# Tracing the interface of a minibinder on a Thermoprotei nucleotidyltransferase domain

The starting design is a helical, 78-residue minibinder that lays its second helix against a nucleotidyltransferase domain-containing protein from Thermoprotei. All structures and effects here are computed, with outcomes drawn from comparing predicted interfaces rather than from measurement.

Target sequence: MSTSRGIYRLKELNPSLDVGELSVLLGSLSSGALSITVYGSAARGKYVRGLSDVDVLVVTAGEPPCRARTFGLSLGDVNVVYMSREEFCGALTLGNQIALEAVSAGVVVFGEDPKNLCGNPPEQEKSPPVGLTPTTCGRH

Starting binder sequence: PEPYRKALEEFKEEYKKDPAKNPDFFWFYMALLEEAGEKVMDEEEKKKEQKEALELLREYAEKTGEEIEIPEFLKEAN

This is the structural model for those sequences.
């Protein structure tokens, strides 16, 4: 069960983290996801129940459902940031802190390691059409 | 309650569709089963589900070539 990735890696790093409850949420985020990576304090083994949030990056194959959403769970708030693959790779190039942390210290819990998403990407798709606002992340 | 049971079945189904492609659903299933077995299941249901989980764990180990120690919560069902 010891691995460098996966939901049980998070449990190993943070014995007090409710990885069962987290897994339910992560499963619900997996549709359309190329990668789901936990970053921040939980990825560094510094989660404290009652005090810490869990920070999650979802890199999507297509257009993300929204930019960000927070889920209030009994384990704490789970802060989800979405990026399309193209947005993620651009964010890495520009030195975005979330993208950098996900690559350097994140724990991958679903799909591809984000380090591998930008090596040989397909030709860039057009940006989202001008005038589109990100849809509000619905509850569910 | 019911959300845990629904998620357990969904994770199992997603894993079984393509075990080599969907290994993360296997681990979601295992993590959730450990919690749901303590909070939601009676003893008969827990034993039945844990036995199935052991069968799936052995299948996973054979297909991936990984040597996997049986998780503590499953040792009662072994």
């Amino acid at each position: 069960m010891s691995t460098s990735r996966g939901i049980y890696r998070l449990k190993e790093l943070n014995p007090s983290l409710d990885v069962g409850e987290l897994s339910v949420l992560l499963g619900s985020l997996s549709s359309g996801a190329l990668s789901i990576t936990v970053y921040g304090s939980a990825a560094r083994g510094k989660y404290v129940r009652g005090l810490s949030d869990v920070d999650v990056l979802v890199v999507t194959a297509g257009e993300p459902p929204c930019r960000a959403r927070t889920f209030g769970l009994s384990l704490g708030d789970v802060n989800v940031v979405y990026m399309s693959r193209e947005e993620f790779c651009g964010a890495l190039t520009l030195g975005n802190q979330i993208a950098l942390e996900a690559v350097s210290a994140g724990v991958v819990v679903f799909g591809e390691d984000p380090k591998n998403l930008c090596g040989n990407p397909p030709e860039q798709e057009k940006s989202p059409p001008v005038g589109l606002t990100p849809t509000t992340c619905g509850r569910h | 309650p019911e959300p845990y049971r629904k998620a357990l079945e969904e994770f199992k189904e997603e894993y079984k569709k393509d075990p080599a492609k969907n290994p993360d659903f296997f681990w979601f299933y295992m993590a959730l089963l450990e919690e749901a077995g303590e909070k939601v299941m009676d003893e008969e249901e827990k034993k039945k589900e844990q036995k199935e989980a052991l069968e799936l764990l052995r299948e996973y180990a054979e297909k991936t070539g990984e040597e996997i120690e049986i998780p503590e919560f499953l040792k009662e069902a072994n």

Binder Phe28, Ala31 and Leu32 rest on a largely nonpolar surface that includes target Ile7, Val19, Val24 and Leu26, with binder Asp24 and Glu35 at either end. The binder's first helix adds contacts around target Val24. Each design is made from and compared with the current lead, initially the starting design.

## 1. Asp24Leu + Glu34Val + Glu35Tyr

Binder Asp24 forms a salt bridge with target Arg5 and a hydrogen bond to the target Gly111 backbone. Binder Glu34 and Glu35 hydrogen-bond to target Tyr8 and the target Glu21 backbone, respectively. Consider replacing all three, which is predicted to worsen binding greatly. No reliable pose emerges, perhaps because so many polar links go at once.

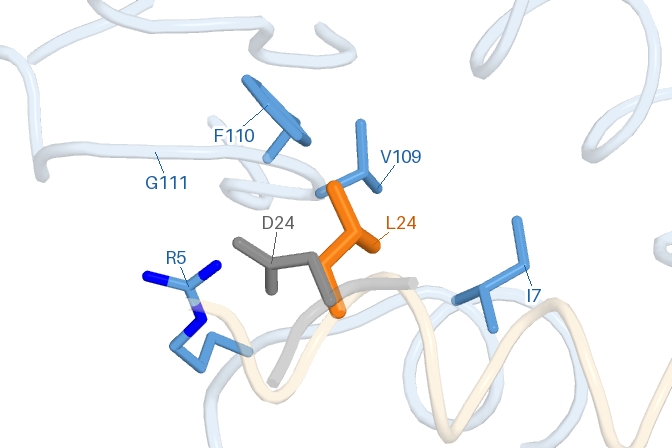
Asp24Leu, overlaid on the earlier pose near target Arg5, Phe110 and Gly111, with the old side chain gray, the new one orange and target residues blue. Only one of the repeated predictions is pictured each time, with dashes for its possible hydrogen bonds; the text follows the consensus of the predictions, so the two can differ.

## 2. Lys6Glu + Asp24Gly + Ala31Gly

Binder Lys6 has no stable contact, Asp24 pairs with target Arg5, and Ala31 nestles against target Ile7, Tyr8 and Val19. The changes render the binder far less potent in the prediction. Both glycines only graze the target, and glycine's flexibility may also loosen the binding helix.

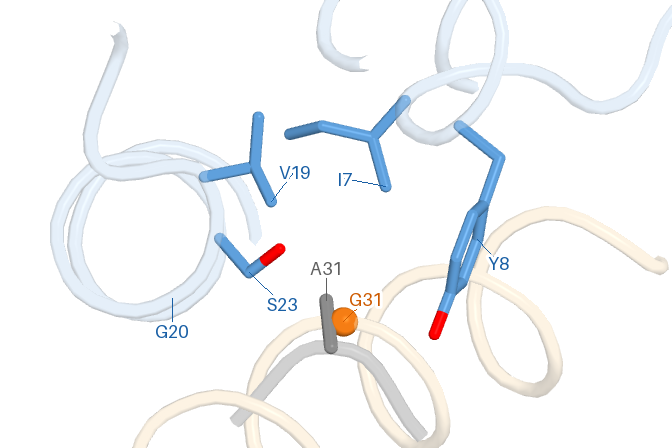
Ala31Gly beside target Ile7, Tyr8 and Val19.

## 3. Asp24Gly + Glu55Lys

Binder Asp24 links target Arg5, Phe110 and Gly111, while Glu55 lies outside the interface. From what the model says, this pair likely diminishes binding. Gly24 gives up the polar links, and binder Phe28 and Ala31 lose some packing. Lys55 makes no lasting contact, so the glycine is the likelier cause.

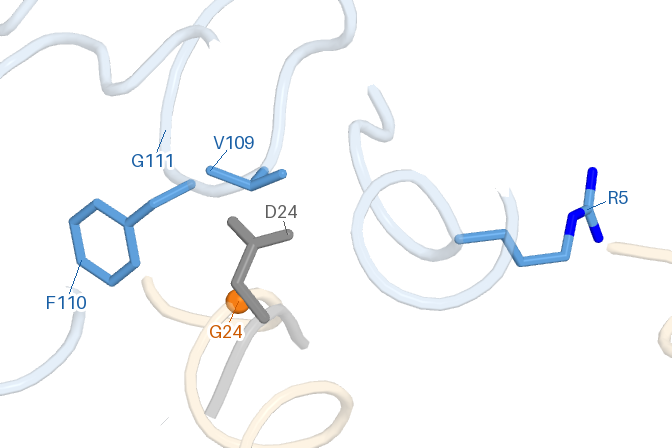
Asp24Gly near target Arg5, Phe110 and Gly111.

## 4. Tyr4His + Trp27Tyr + Phe28Tyr

Binder Tyr4 touches target Val24, Trp27 touches target Met1 and Tyr8, and Phe28 lies among target Ile7, Ser23, Leu26, Gly27 and Phe110. For this binder, the set is expected to hinder binding. Tyr28 gains a hydrogen bond to the target Val109 backbone, but all three positions shed packing contacts, which may outweigh it.

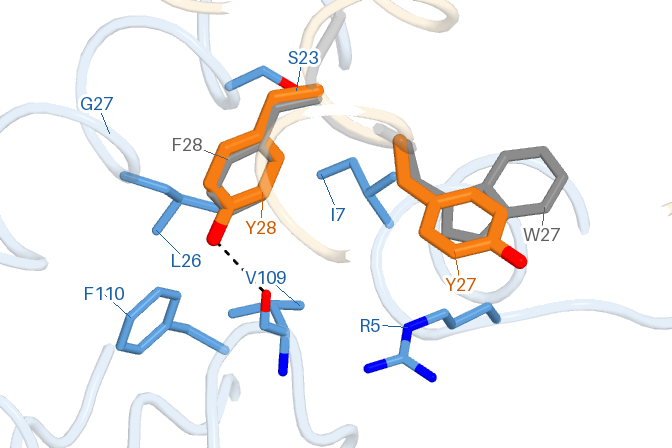
Phe28Tyr and Trp27Tyr near target Ile7, Leu26, Val109 and Phe110.

## 5. Pro1Asn + Pro23Gln + Asp24Glu

Neither binder proline has a steady contact, and Asp24 holds target Arg5 and Gly111. Consider this trio, which the model expects to improve binding; it becomes the current lead. Gln23 hydrogen-bonds to target Ser4. Glu24 keeps the bond to target Gly111 and trades the salt bridge for packing on target Ser4, while binder Trp27 settles against target Ser4 and Arg5. Broader coverage of the target's N-terminal loop plausibly accounts for the gain.

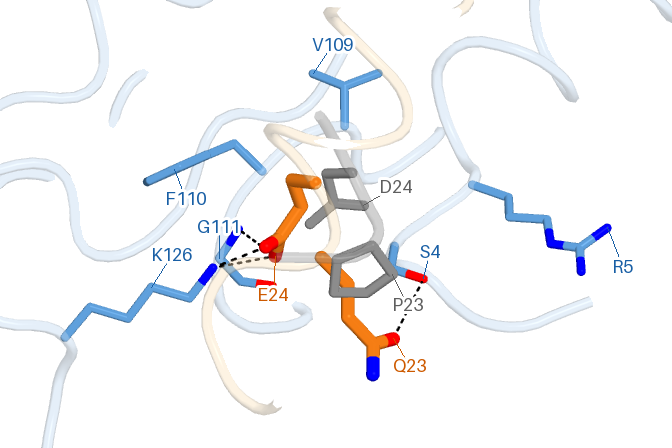
Asp24Glu and Pro23Gln near target Ser4, Arg5 and Gly111.

## 6. Glu24Gly + Ala31Ser

Binder Glu24 meets target Ser4, Phe110 and Gly111, and Ala31 meets target Ile7, Tyr8 and Val19. The pair renders predicted binding much weaker. Ser31 hydrogen-bonds to target Ser23 but leaves target Val19, and Gly24 hardly reaches the target. One new bond apparently cannot repay the lost packing.

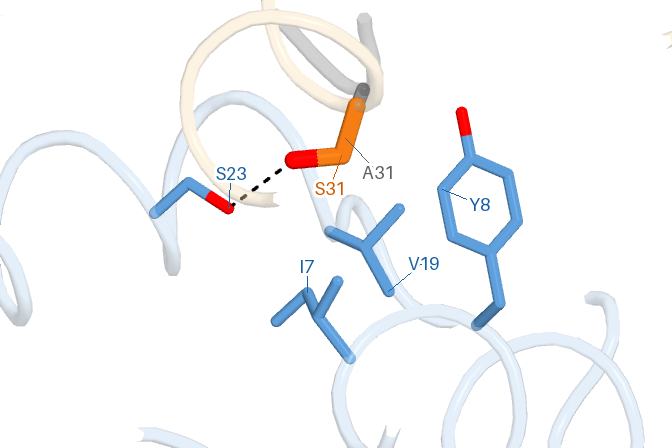
Ala31Ser among target Ile7, Tyr8, Val19 and Ser23.

## 7. Gln23Gly + Glu34Arg + Lys39Arg

Binder Gln23 bonds to target Ser4, Glu34 now only brushes target Tyr8 and Lys11, and Lys39 pairs with target Asp18. From what the model says, these changes likely reduce binding. Arg39 keeps its salt bridge, but Gly23 loses the hydrogen bond and Arg34 lies against the similarly charged target Lys11. Either could contribute.

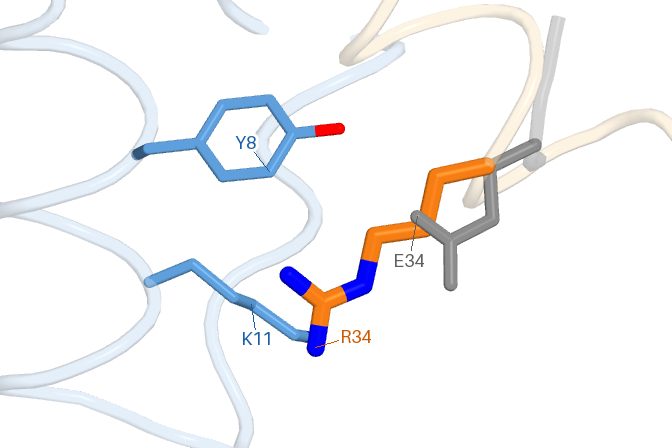
Glu34Arg beside target Tyr8 and Lys11.

## 8. Gln23Val + Glu35Leu + Phe73Ile

Binder Gln23 bonds to target Ser4, Glu35 touches target Gly20 and the like-charged Asp18, and Phe73 skims target Tyr8. For this binder, the set is predicted to hinder binding severely. Leu35 removes the like-charge pairing, but Val23 exchanges its hydrogen bond for contact with target Thr3. These polar edges may suit nonpolar side chains poorly, though the contacts do not fully explain so large a drop.

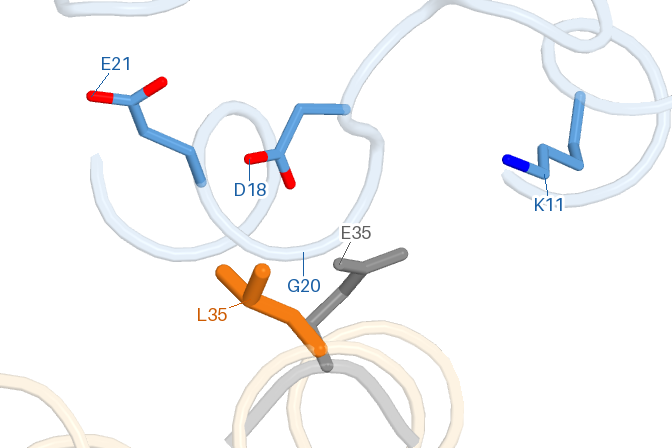
Glu35Leu near target Lys11, Asp18 and Gly20.

## 9. Phe25Ala + Phe28Asp

Both binder rings lean on target Phe110, and Phe28 also reaches target Ile7 and Leu26. Consider exchanging them, which is predicted to worsen binding sharply. The model cannot place the binder with confidence. Removing two rings and putting a charge against a nonpolar patch probably undoes the interface core.

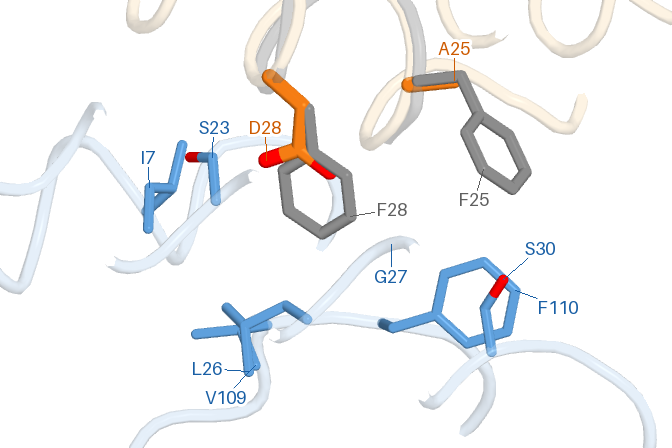
Phe28Asp and Phe25Ala, overlaid on the earlier pose near target Ile7, Leu26 and Phe110.

## 10. Phe11Thr + Asn22Trp + Trp27Ser

Binder Phe11 covers target Ser23 and Gly27, Asn22 has no steady partner, and Trp27 covers target Ser4, Arg5 and Tyr8. The changes render the modelled binder far less potent. Its pose becomes uncertain, plausibly because small polar side chains cannot fill the space the rings leave.

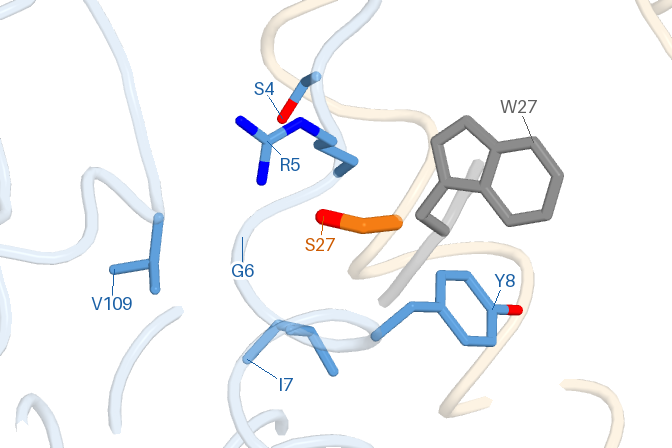
Trp27Ser near target Ser4, Arg5 and Tyr8.

## 11. Asp42Ser + Glu55Lys

Binder Asp42, in a loop, and Glu55, in the third helix, have no steady target contacts. From what the model says, the pair likely enhances binding, and this design becomes the current lead. Neither new residue engages the target. Binder Glu34 regains its bond to target Tyr8 while Tyr4 leaves target Val24, but these shifts offer no clear explanation.

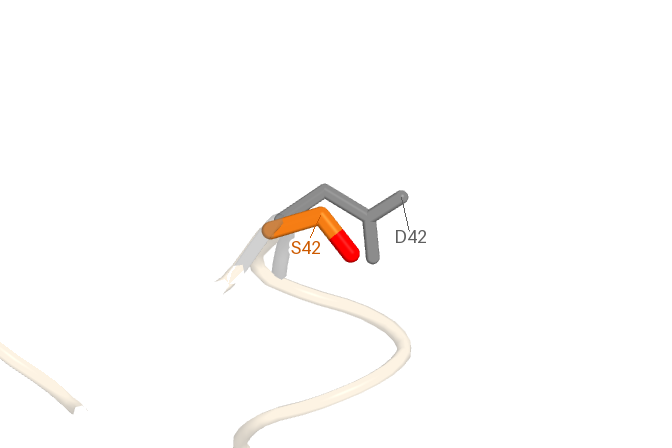
Asp42Ser, with no target residue close enough to draw.

## 12. Ala31Leu + Lys39Leu

Binder Ala31 fits against target Ile7, Tyr8 and Val19, and Lys39 forms a salt bridge with target Asp18. For this binder, the pair is expected to hinder binding greatly. The salt bridge disappears, and although Leu31 keeps the same neighbours, the hydrogen bonds from binder positions 30, 31 and 34 to target Tyr8 all break. The larger side chain may wedge the helix away.

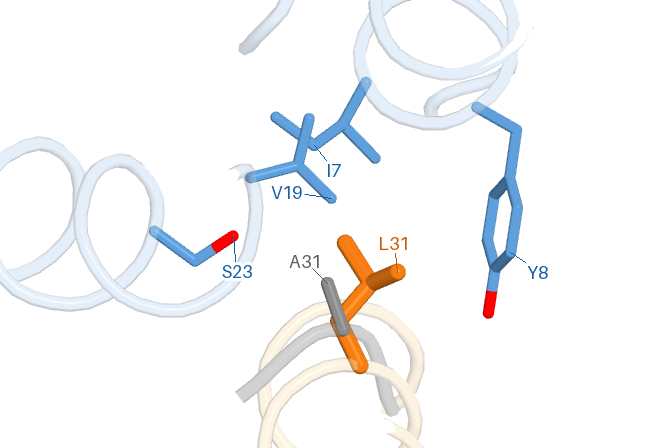
Ala31Leu against target Ile7, Tyr8 and Val19.

## 13. Glu24Phe + Lys46Arg + Gln50Leu

Binder Glu24 touches target Ser4 and Phe110 and bonds to target Gly111, while Lys46 and Gln50 lie outside the interface. Consider this set, which is predicted to improve binding; it becomes the current lead. Phe24 spreads across target Thr3, Ser4 and Val108 through Gly111, and binder Trp27 gains a hydrogen bond to target Ser4, although Lys39 loses its salt bridge. The ring's wider packing is the likeliest reason, but the two distant changes are not tested separately.

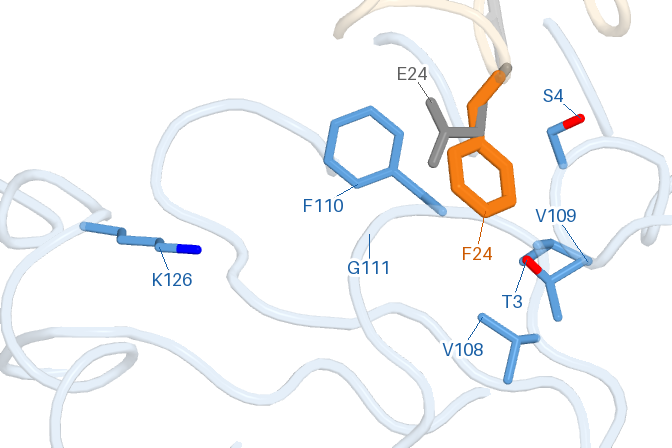
Glu24Phe among target Thr3, Ser4 and Val108 through Gly111.

## 14. Phe11Trp + Phe25Ile + Phe28Tyr

Binder Phe11 lies on target Ser23, Val24 and Gly27, Phe25 on target Phe110, and Phe28 in the central nonpolar patch. The changes render predicted binding neither clearly stronger nor weaker, so the current lead stays. Tyr28 again bonds to the target Val109 backbone, Trp11 keeps most of its packing, and Ile25 only grazes target Phe110. Retaining rings at binder positions 11 and 28 may preserve the fit.

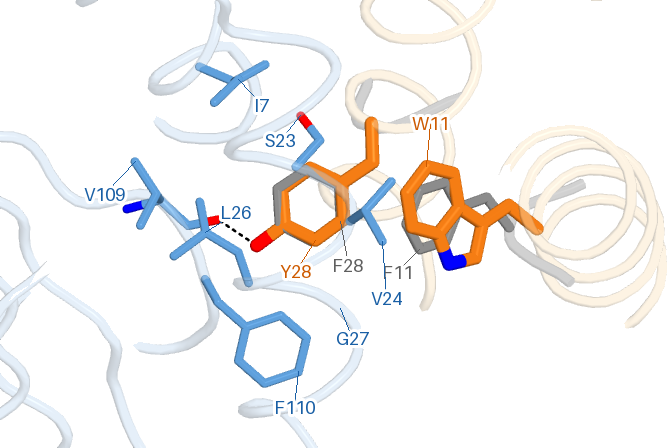
Phe28Tyr and Phe11Trp near target Ser23, Val24, Leu26 and Val109.

## 15. Ala7Arg + Phe24Val + Ala31Met

Binder Ala7 touches target Val24, Phe24 spans the target's N-terminal loop and the strand around Val109, and Ala31 abuts target Tyr8. From what the model says, this set likely diminishes binding greatly. Arg7 adds a bond to the target Val24 backbone and Met31 keeps its contacts, but Val24 of the binder reaches only target Ser4 and Phe110. Binder Phe28 also loses packing, suggesting a poorer seat for the helix.

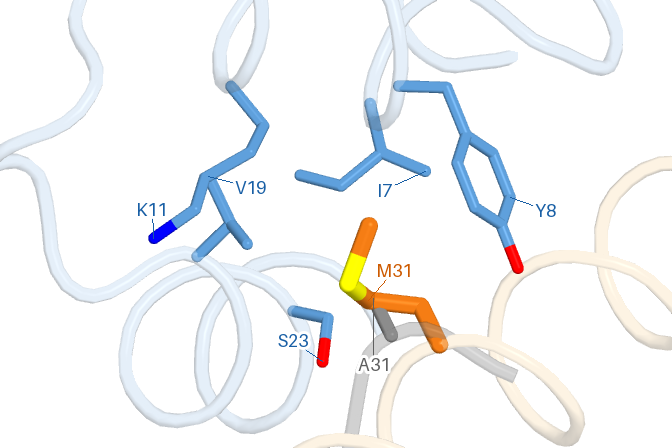
Ala31Met near target Ile7, Tyr8 and Val19.

## 16. Leu32Phe + Glu66Lys + Glu67Val

Binder Leu32 rests on target Gly20 and Val24. In a binder loop, Glu66 bonds to target Ser2 and pairs with target Arg5, which Glu67 only brushes. For this binder, the changes are predicted to hinder binding severely. Phe32 finds no new partners, both loop residues disengage, and binder Tyr60 loses its bond to target Ser4. Charge reversal beside target Arg5 is a plausible cause, though the bulkier Phe32 may contribute.

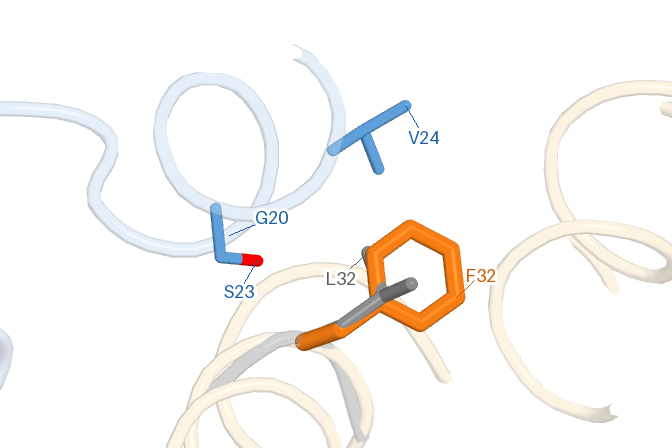
Leu32Phe against target Gly20, Ser23 and Val24.

## 17. Phe11Asn + Phe24Gln + Ile68Gln

Binder Phe11 covers the target helix around Val24, Phe24 covers the target strand around Val109, and Ile68 touches target Arg5. Consider making all three polar, which is expected to worsen binding greatly. No dependable pose remains, probably because nonpolar packing is removed from separate sites together.

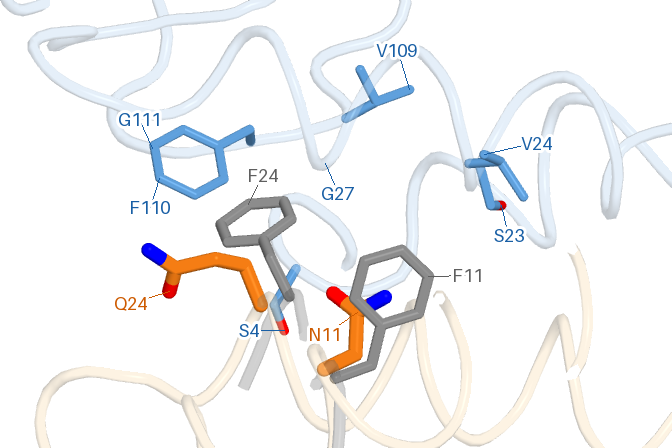
Phe24Gln and Phe11Asn near target Ser4, Val24 and Phe110.

## 18. Phe24Thr + Ala31Phe

Binder Phe24 reaches from target Thr3 to Phe110, and Ala31 sits against target Ile7, Tyr8 and Val19. The pair renders the binder less potent in the model. Phe31 adds target Lys11 and Gly20, but Thr24 keeps only target Phe110, and binder Gln23 and Trp27 lose their bonds to target Ser4. Extra bulk at position 31 apparently does not replace the ring at 24.

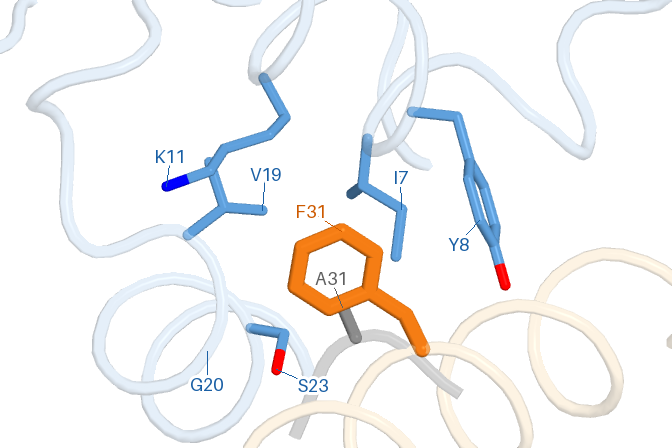
Ala31Phe among target Ile7, Tyr8, Lys11, Val19 and Gly20.

## 19. Phe11Pro + Phe28Lys + Tyr60Thr

Binder Phe11 and Phe28 flank target Ser23 and Gly27, and Tyr60 bonds to target Ser4. From what the model says, these changes likely diminish binding greatly. The complex has no trustworthy pose. Proline may distort the binder's first helix, and lysine brings a charge into the nonpolar core.

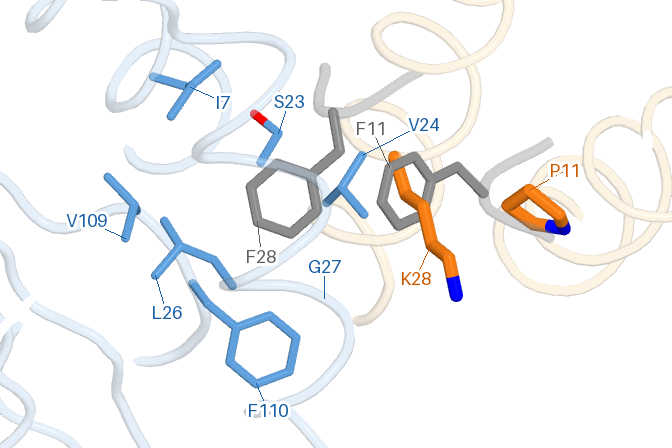
Phe28Lys and Phe11Pro near target Ile7, Val24, Leu26 and Phe110.

## What the predictions favor

Design 13 is the best overall, with a confidently modelled interface and far better predicted binding than the start. It carries Pro1Asn + Pro23Gln + Asp24Phe + Asp42Ser + Lys46Arg + Gln50Leu + Glu55Lys.

Final binder sequence: NEPYRKALEEFKEEYKKDPAKNQFFFWFYMALLEEAGEKVMSEEERKKELKEALKLLREYAEKTGEEIEIPEFLKEAN

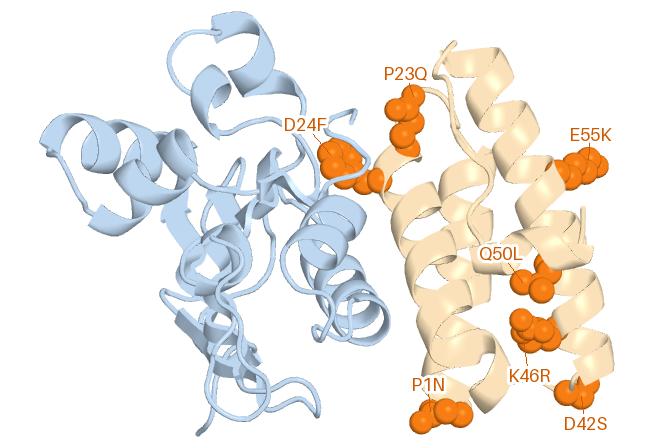
The final complex, with the target pale blue, the binder pale orange and side chains that differ from the start as orange spheres.

Because every design combines changes, preferences at single positions are inferences. The predictions favor aromatic side chains at binder positions 11, 24, 27 and 28. Phe24 and Phe28 cover the patch around target Val109 and Phe110, Trp27 meets target Ser4 through Tyr8, and Phe11 joins Leu32 on the target helix at Val24. Trp11 and Tyr28 appear tolerable together. Alanine is favored at binder position 31, since every design that replaces it fares worse.

At the rim, the predictions favor hydrogen-bonding side chains at binder positions 23 and 60 for target Ser4, and an acidic one at 66 for target Arg5. They disfavor glycine in the binding helix, a charge at binder position 28, and small or polar replacements for the interface rings.